Mutations in a nanobody directed at a death-on-curing family toxin

The target was a death-on-curing family toxin from a type II toxin-antitoxin system of an unclassified Methanoregula, possibly a single domain of the protein.

Target sequence: MKAGILSEKEITAREIIEIHADILRDFGGTSGIRDTGTLDYVIYQVNRSRKVIRKSSIILHGIATGHPFVDGNKRTAFVAADNLVRDQGYLISATDEEVVSFMIEVAEYKHTRESVETWLKEKTGL

Starting nanobody (VHH, 118 residues): EVQLQESGGGLVQAGGSLRLSCAASGSIASVLALGWYRQAPGKQREVVAVIKRNGFINYVDSVKGRFTISRDNAKNTVYLQMNSLKPEDTAVYYCNVKLTDDVDDREWGKGTLVTVSS

Co-folded model of the target and the binder:
Amino acid sequence: MKAGILSEKEITAREIIEIHADILRDFGGTSGIRDTGTLDYVIYQVNRSRKVIRKSSIILHGIATGHPFVDGNKRTAFVAADNLVRDQGYLISATDEEVVSFMIEVAEYKHTRESVETWLKEKTGL
Amino acid sequence: EVQLQESGGGLVQAGGSLRLSCAASGSIASVLALGWYRQAPGKQREVVAVIKRNGFINYVDSVKGRFTISRDNAKNTVYLQMNSLKPEDTAVYYCNVKLTDDVDDREWGKGTLVTVSS
């Protein structure tokens, strides 16, 4: 099965869905898309930006708060954002515990898209 | 536009070392990031090591403790010291400069082949 590597120029809903399917395979949970409109909106917003960290923040925040999937939204949000930064040569320097804590805060609406962008800049050394 | 040329690749036995160099045609002092990537046969290119303008350095987990990225701004050169090489490190190694955070604002070298025999 093809790995869920995000295109640096155009990100598609299919790529995000493939990442989500891989996450459910590895970690379990109920499959399915809760709201295709939510996912389409995130993709639309991501593809309007040309800045790597901005794009990653839109994906991470949009999926974690918008819940386009039945399960696995936090993990899908992080993995998709991480894949995008890695494709561009960035590595997120954070422990697993820091990531889990941050993603819980994002899912609890404690972060704006902008504060997610700031966190990503800090953790990638920008 | 910065042009990049890698050198230092070759055939080495497992456990051995190689030092890769990447010569840039212009100044690397102010670029956003410098990095090494690798692409193994049949796999996608992956980041190996990155050094940022502010001195931040990071490595992919599989090479931590074995590989060291460094730079010499006076020579416009970036290096990758590769120690304790494993067959899994076999790949074409590319250097990369990231000029800005724009997705297209990066330049690649032509690559240098590293083959690690068991």

The site comprised the target's Arg50 to Lys55, the helix end and loop from Arg86 to Ser93, and the C-terminal stretch from Lys121 to Leu126. Residues are numbered sequentially along each chain, not by an antibody scheme. All structures and changes in binding described here were predicted, and none was measured.

The first design had aspartate in place of the binder's Asn58 and asparagine in place of Asp101. Asn58, in CDR2, had rested on target Leu91. Asp101, in CDR3, had packed on target Lys51 and Val52 and hydrogen bonded to Tyr90 and the backbone of Val52 and Ile53. The predicted loss was large, with no reliable binding pose. Adding charge beside a leucine or removing it near a lysine could each have been responsible.

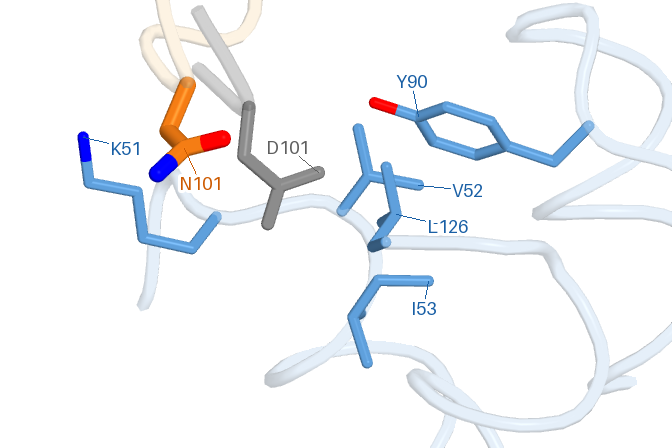
Asparagine in place of Asp101, laid onto the earlier pose near target Lys51, Val52 and Tyr90, with the old side chain gray, the new one orange and target residues blue. Throughout, dashed lines are the polar contacts of just the one model drawn; the description keeps to bonds found in a majority of the models.

Alanine in place of Asn58 shortened the binder side chain lying against target Leu91. The modelled interface improved, and this became the best design so far. Alanine kept the contact, and its methyl group probably suited leucine better than a polar amide did. Elsewhere, binder Phe56 reached target Lys123, binder Asp102 formed a salt bridge with Lys51, and binder Asp104 gained a backbone hydrogen bond to Gln88. A few CDR3 contacts lapsed, including the bond from Lys98 to target Gln88.

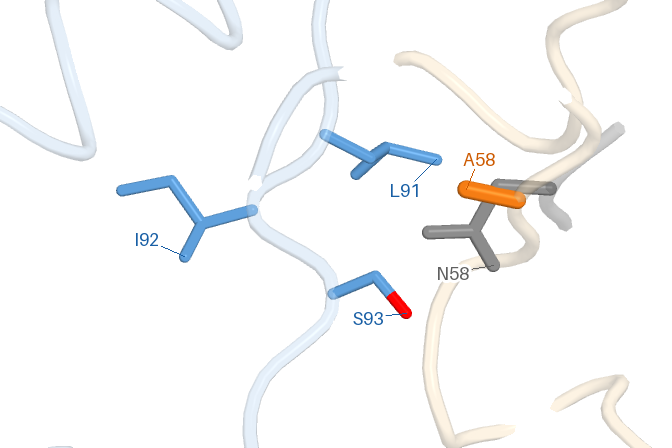
Alanine in place of Asn58, beside target Leu91, Ile92 and Ser93.

With Ala58 retained, the next design carried serine in place of Phe56, a CDR2 residue whose ring covered target Ser93, Lys123, Thr124 and Gly125. This mutation was predicted to diminish binding sharply, and no dependable pose emerged. A small hydroxyl side chain presumably could not replace the broad surface that the ring laid over the target's C-terminal stretch.

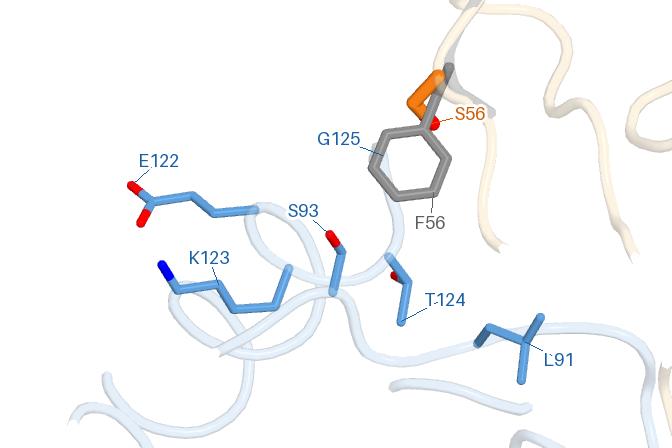
Serine in place of Phe56, laid onto the earlier pose near target Ser93 and Lys123 to Gly125.

Phenylalanine in place of the binder's Lys52 was then combined with proline in place of Lys98. Both lysines had packed on target Tyr90, and Lys52 had also hydrogen bonded to the backbone of Thr124. The pair greatly underperformed in silico, leaving the binding mode unresolved. Proline may have distorted the base of CDR3, or the rigid ring may have fitted poorly in CDR2.

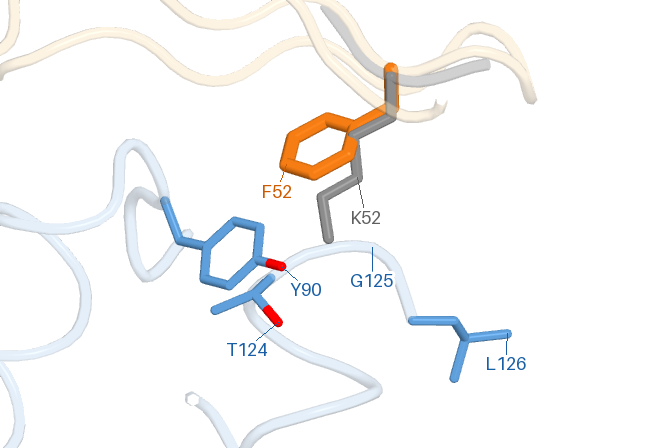
Phenylalanine in place of Lys52, laid onto the earlier pose near target Tyr90, Thr124 and Leu126.

Another design had isoleucine in place of Lys52 and serine in place of Thr100. Binder Lys52 lay between target Tyr90 and Thr124, while Thr100, in CDR3, only grazed Tyr90. The result was a large predicted gain, and both mutations were carried forward. Ile52 gave up the hydrogen bond but packed on target Tyr90, Gly125 and Leu126, whereas Ser100 remained marginal. A branched hydrocarbon plausibly suited this nonpolar patch better than a charged amine, although neither mutation was tested alone.

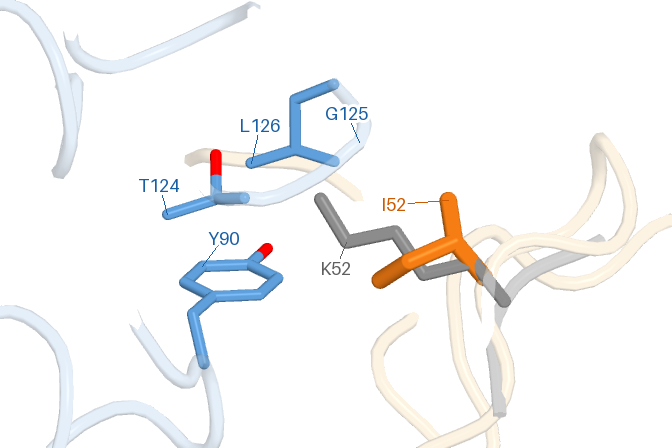
Isoleucine in place of Lys52, with target Tyr90 and Thr124 to Leu126.

Phenylalanine in place of the binder's Ala58 was paired with threonine in place of Asp104. Ala58 had touched target Leu91, and Asp104, in CDR3, had hydrogen bonded to target Gln88 through both backbone and side chain. The modelled interface deteriorated severely, and no pose could be trusted. The ring may have been too bulky beside Leu91, or threonine may have disrupted the bonding to Gln88.

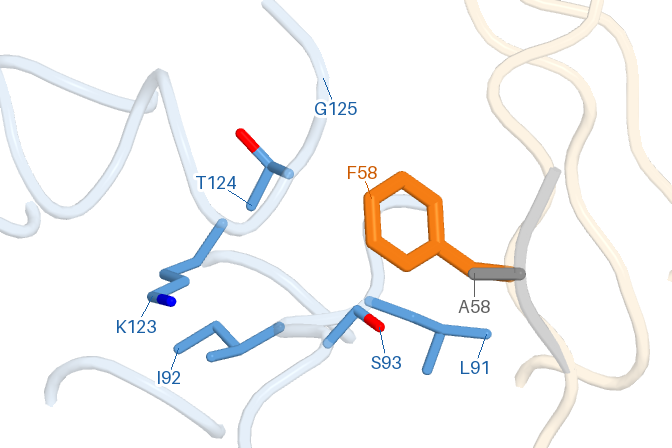
Phenylalanine in place of Ala58, laid onto the earlier pose near target Leu91 to Ser93.

Leucine in place of Tyr59 altered a CDR2 residue that only brushed target Leu91. Predicted binding was essentially unchanged, and the tyrosine was kept. Leucine made equally little contact, suggesting that the aromatic ring contributed little to the interface.

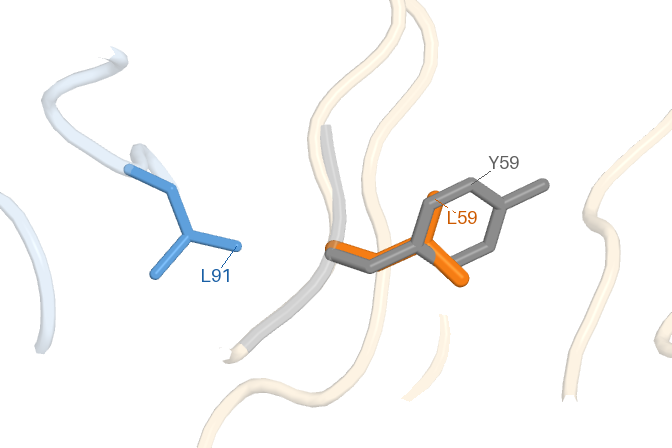
Leucine in place of Tyr59, with target Leu91.

The following design had serine in place of Lys98 and leucine in place of Asp101, both in CDR3. Lys98 had leaned on target Tyr90, while Asp101 had packed on Lys51 and shared a backbone hydrogen bond with Val52. A large predicted loss followed, without a credible pose. Serine probably could not reach Tyr90, and leucine removed a negative charge near the target's lysine, so either might have mattered.

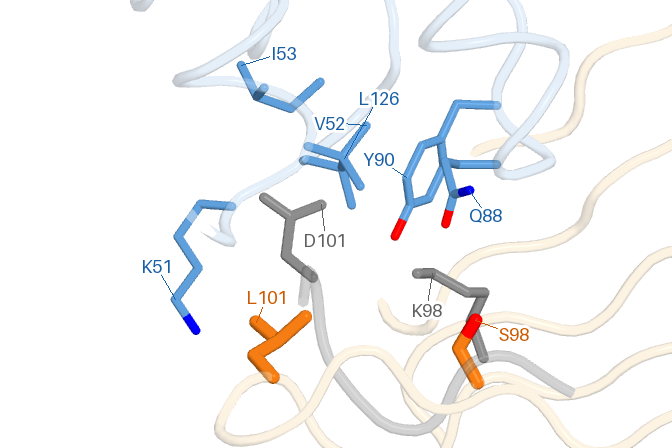
Serine in place of Lys98 and leucine in place of Asp101, laid onto the earlier pose near target Lys51, Val52 and Tyr90.

Arginine in place of Lys98 and serine in place of Asp104 changed the binder residues contacting target Tyr90 and Gln88, respectively. This design fell far below the best design so far in silico and gave no settled complex. Because arginine preserved the charge at position 98, its bulkier tip or the loss of the carboxylate at 104 may have been the difficulty.

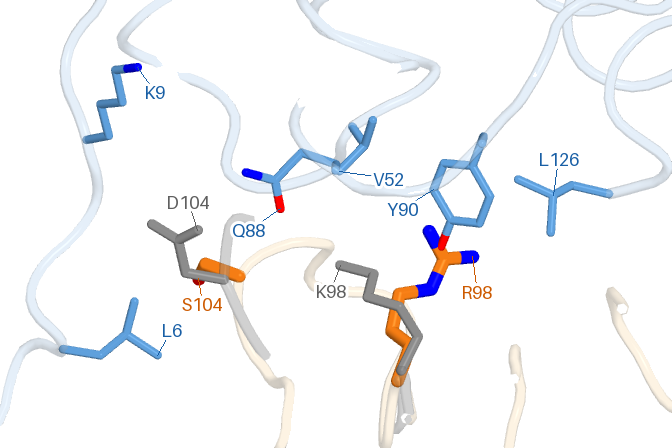
Arginine in place of Lys98 and serine in place of Asp104, laid onto the earlier pose near target Gln88 and Tyr90.

Leucine in place of Asp101 was next tested with tryptophan in place of Asp104. These binder aspartates had engaged target Lys51 and Val52, and target Gln88, respectively. The combination was predicted to diminish binding greatly, and the nanobody could not be placed with confidence. Two hydrophobic side chains were probably a poor match for this largely polar part of the site.

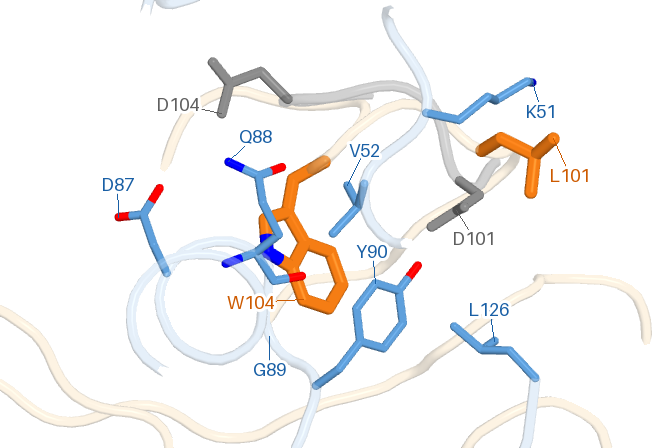
Leucine in place of Asp101 and tryptophan in place of Asp104, laid onto the earlier pose near target Lys51, Val52 and Gln88.

Threonine in place of the binder's Val50 accompanied tyrosine in place of Asp101. Val50, in CDR2, had lightly touched target Gly89 and Leu91, and Asp101 had sat against Lys51 and Val52. The modelled interface deteriorated markedly, yielding no reliable pose. Position 101 again lost its charge, but a new hydroxyl near the nonpolar Leu91 could also have contributed.

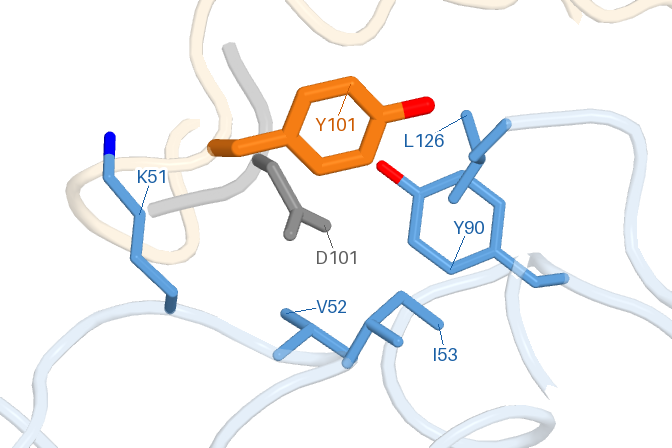
Tyrosine in place of Asp101, laid onto the earlier pose near target Lys51, Val52 and Tyr90.

Methionine in place of Leu34 was combined with glutamate in place of Asp101. Leu34, in CDR1, had no consistent target contact, while Asp101 adjoined target Lys51 and Val52. This design outperformed the best design so far in silico and replaced it. Glu101 kept the backbone bond to Val52 but no longer packed on Lys51, and Met34 stayed off the target. Binder Val50 now packed on target Tyr90, and binder Lys98 on Gly89. Retaining the negative charge may have allowed a favorable resettling, although the contribution of each mutation was unresolved.

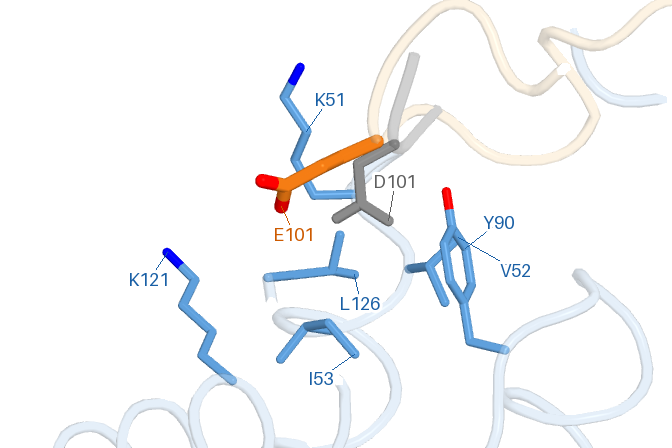
Glutamate in place of Asp101, with target Lys51, Val52, Ile53 and Tyr90.

On that background, arginine in place of Leu32 was paired with glutamate in place of Ile52. Binder Leu32, in CDR1, had packed on target Leu126, and Ile52 on Tyr90, Gly125 and Leu126. The predicted loss was severe, and no convincing pose was found. Both mutations put charge into the same hydrophobic cluster, where shedding water was likely to be costly.

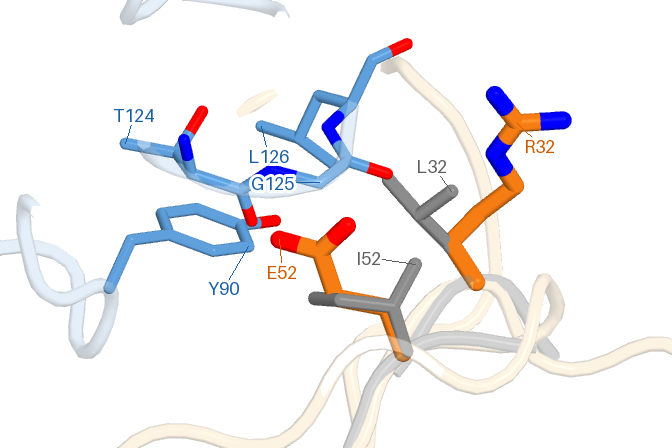
Arginine in place of Leu32 and glutamate in place of Ile52, laid onto the earlier pose near target Tyr90, Gly125 and Leu126.

Methionine in place of Ala58 and glutamine in place of Asp104 lengthened the binder side chains facing target Leu91 and Gln88, respectively. The design underperformed badly in silico, with no well-defined complex. Crowding at position 58 and loss of the carboxylate at 104 were both plausible causes, as in the earlier pairing at these positions.

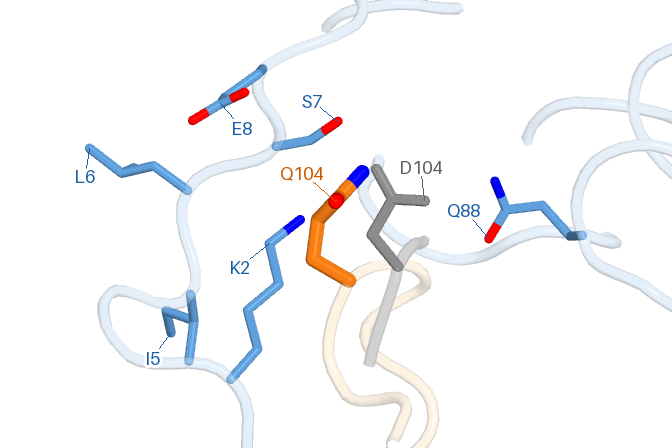
Glutamine in place of Asp104, laid onto the earlier pose near target Ser7, Glu8 and Gln88.

Asparagine in place of Glu107 neutralized a CDR3 residue that made no steady contact with the target. The mutation was predicted to diminish binding and was not retained. Asn107 also stayed clear of the target. Binder Lys98 exchanged its packing on target Gly89 for a hydrogen bond to the Gln88 backbone, and binder Glu101 reached Leu126. These shifts did not clearly explain the loss.

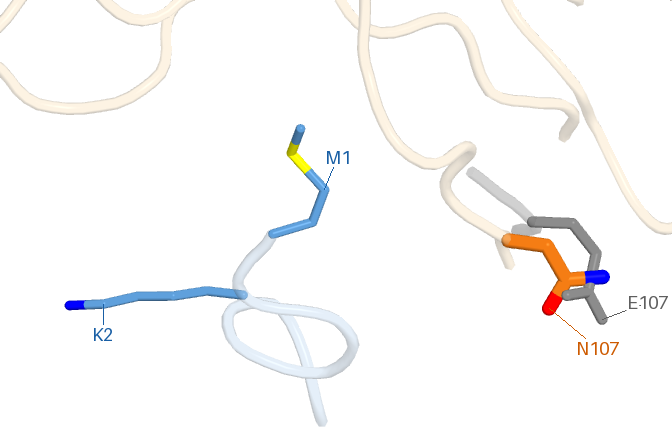
Asparagine in place of Glu107, with target Met1 and Lys2.

Isoleucine in place of Tyr59 revisited the binder position at the fringe of target Leu91. Predicted binding stayed about level, and tyrosine again remained. Isoleucine scarcely met Leu91, and binder Phe56 lost its contact with target Lys123 at no evident cost.

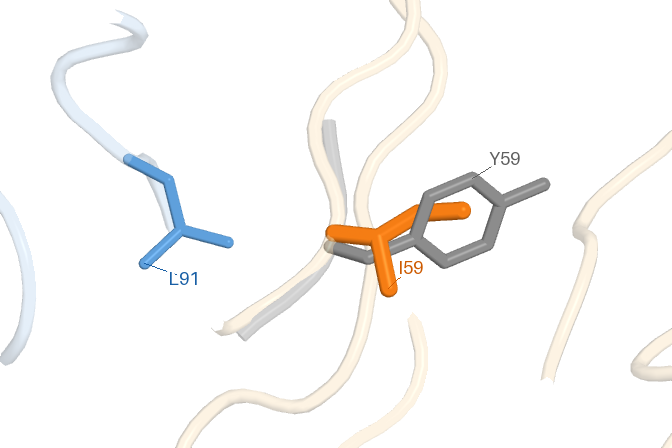
Isoleucine in place of Tyr59, with target Leu91.

The best design overall carried Met34, Ile52, Ala58, Ser100 and Glu101. It showed a large predicted gain over the starting nanobody and had a confidently modelled interface.

Final sequence: EVQLQESGGGLVQAGGSLRLSCAASGSIASVLAMGWYRQAPGKQREVVAVIIRNGFIAYVDSVKGRFTISRDNAKNTVYLQMNSLKPEDTAVYYCNVKLSEDVDDREWGKGTLVTVSS

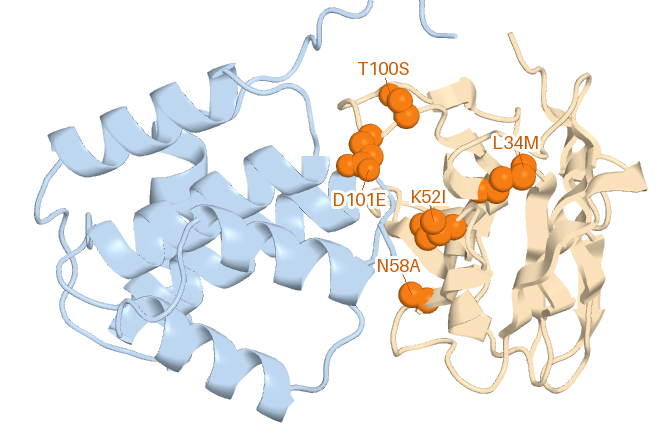
The final complex, with the target pale blue, the binder pale orange and side chains that differ from the start as orange spheres.

The predictions favored nonpolar cover for the target's Tyr90, Leu91 and C-terminal stretch. On the binder, this meant leucine at 32, a branched hydrophobic residue at 52, an aromatic ring at 56 and a small side chain at 58, supported by Val50 and framework Tyr37 and Val47. Binder Asn54 added a hydrogen bond to the backbone of target Gly125, while position 59 tolerated either aliphatic replacement.

In CDR3, the predictions favored Lys98 against target Gly89 and Tyr90, an acidic residue at 101, Asp102 paired with target Lys51, and Asp104 bonded to target Gln88. Backbone hydrogen bonds from binder positions 101 and 103 to target Val52 and Arg50 also held the loop. The changes to avoid were shrinking Phe56, neutralizing Glu107, adding charge around target Leu126, enlarging Ala58, and replacing Lys98, Asp104 or the acid at 101. Only the first two were tested singly, so the others remain inferences from paired mutations.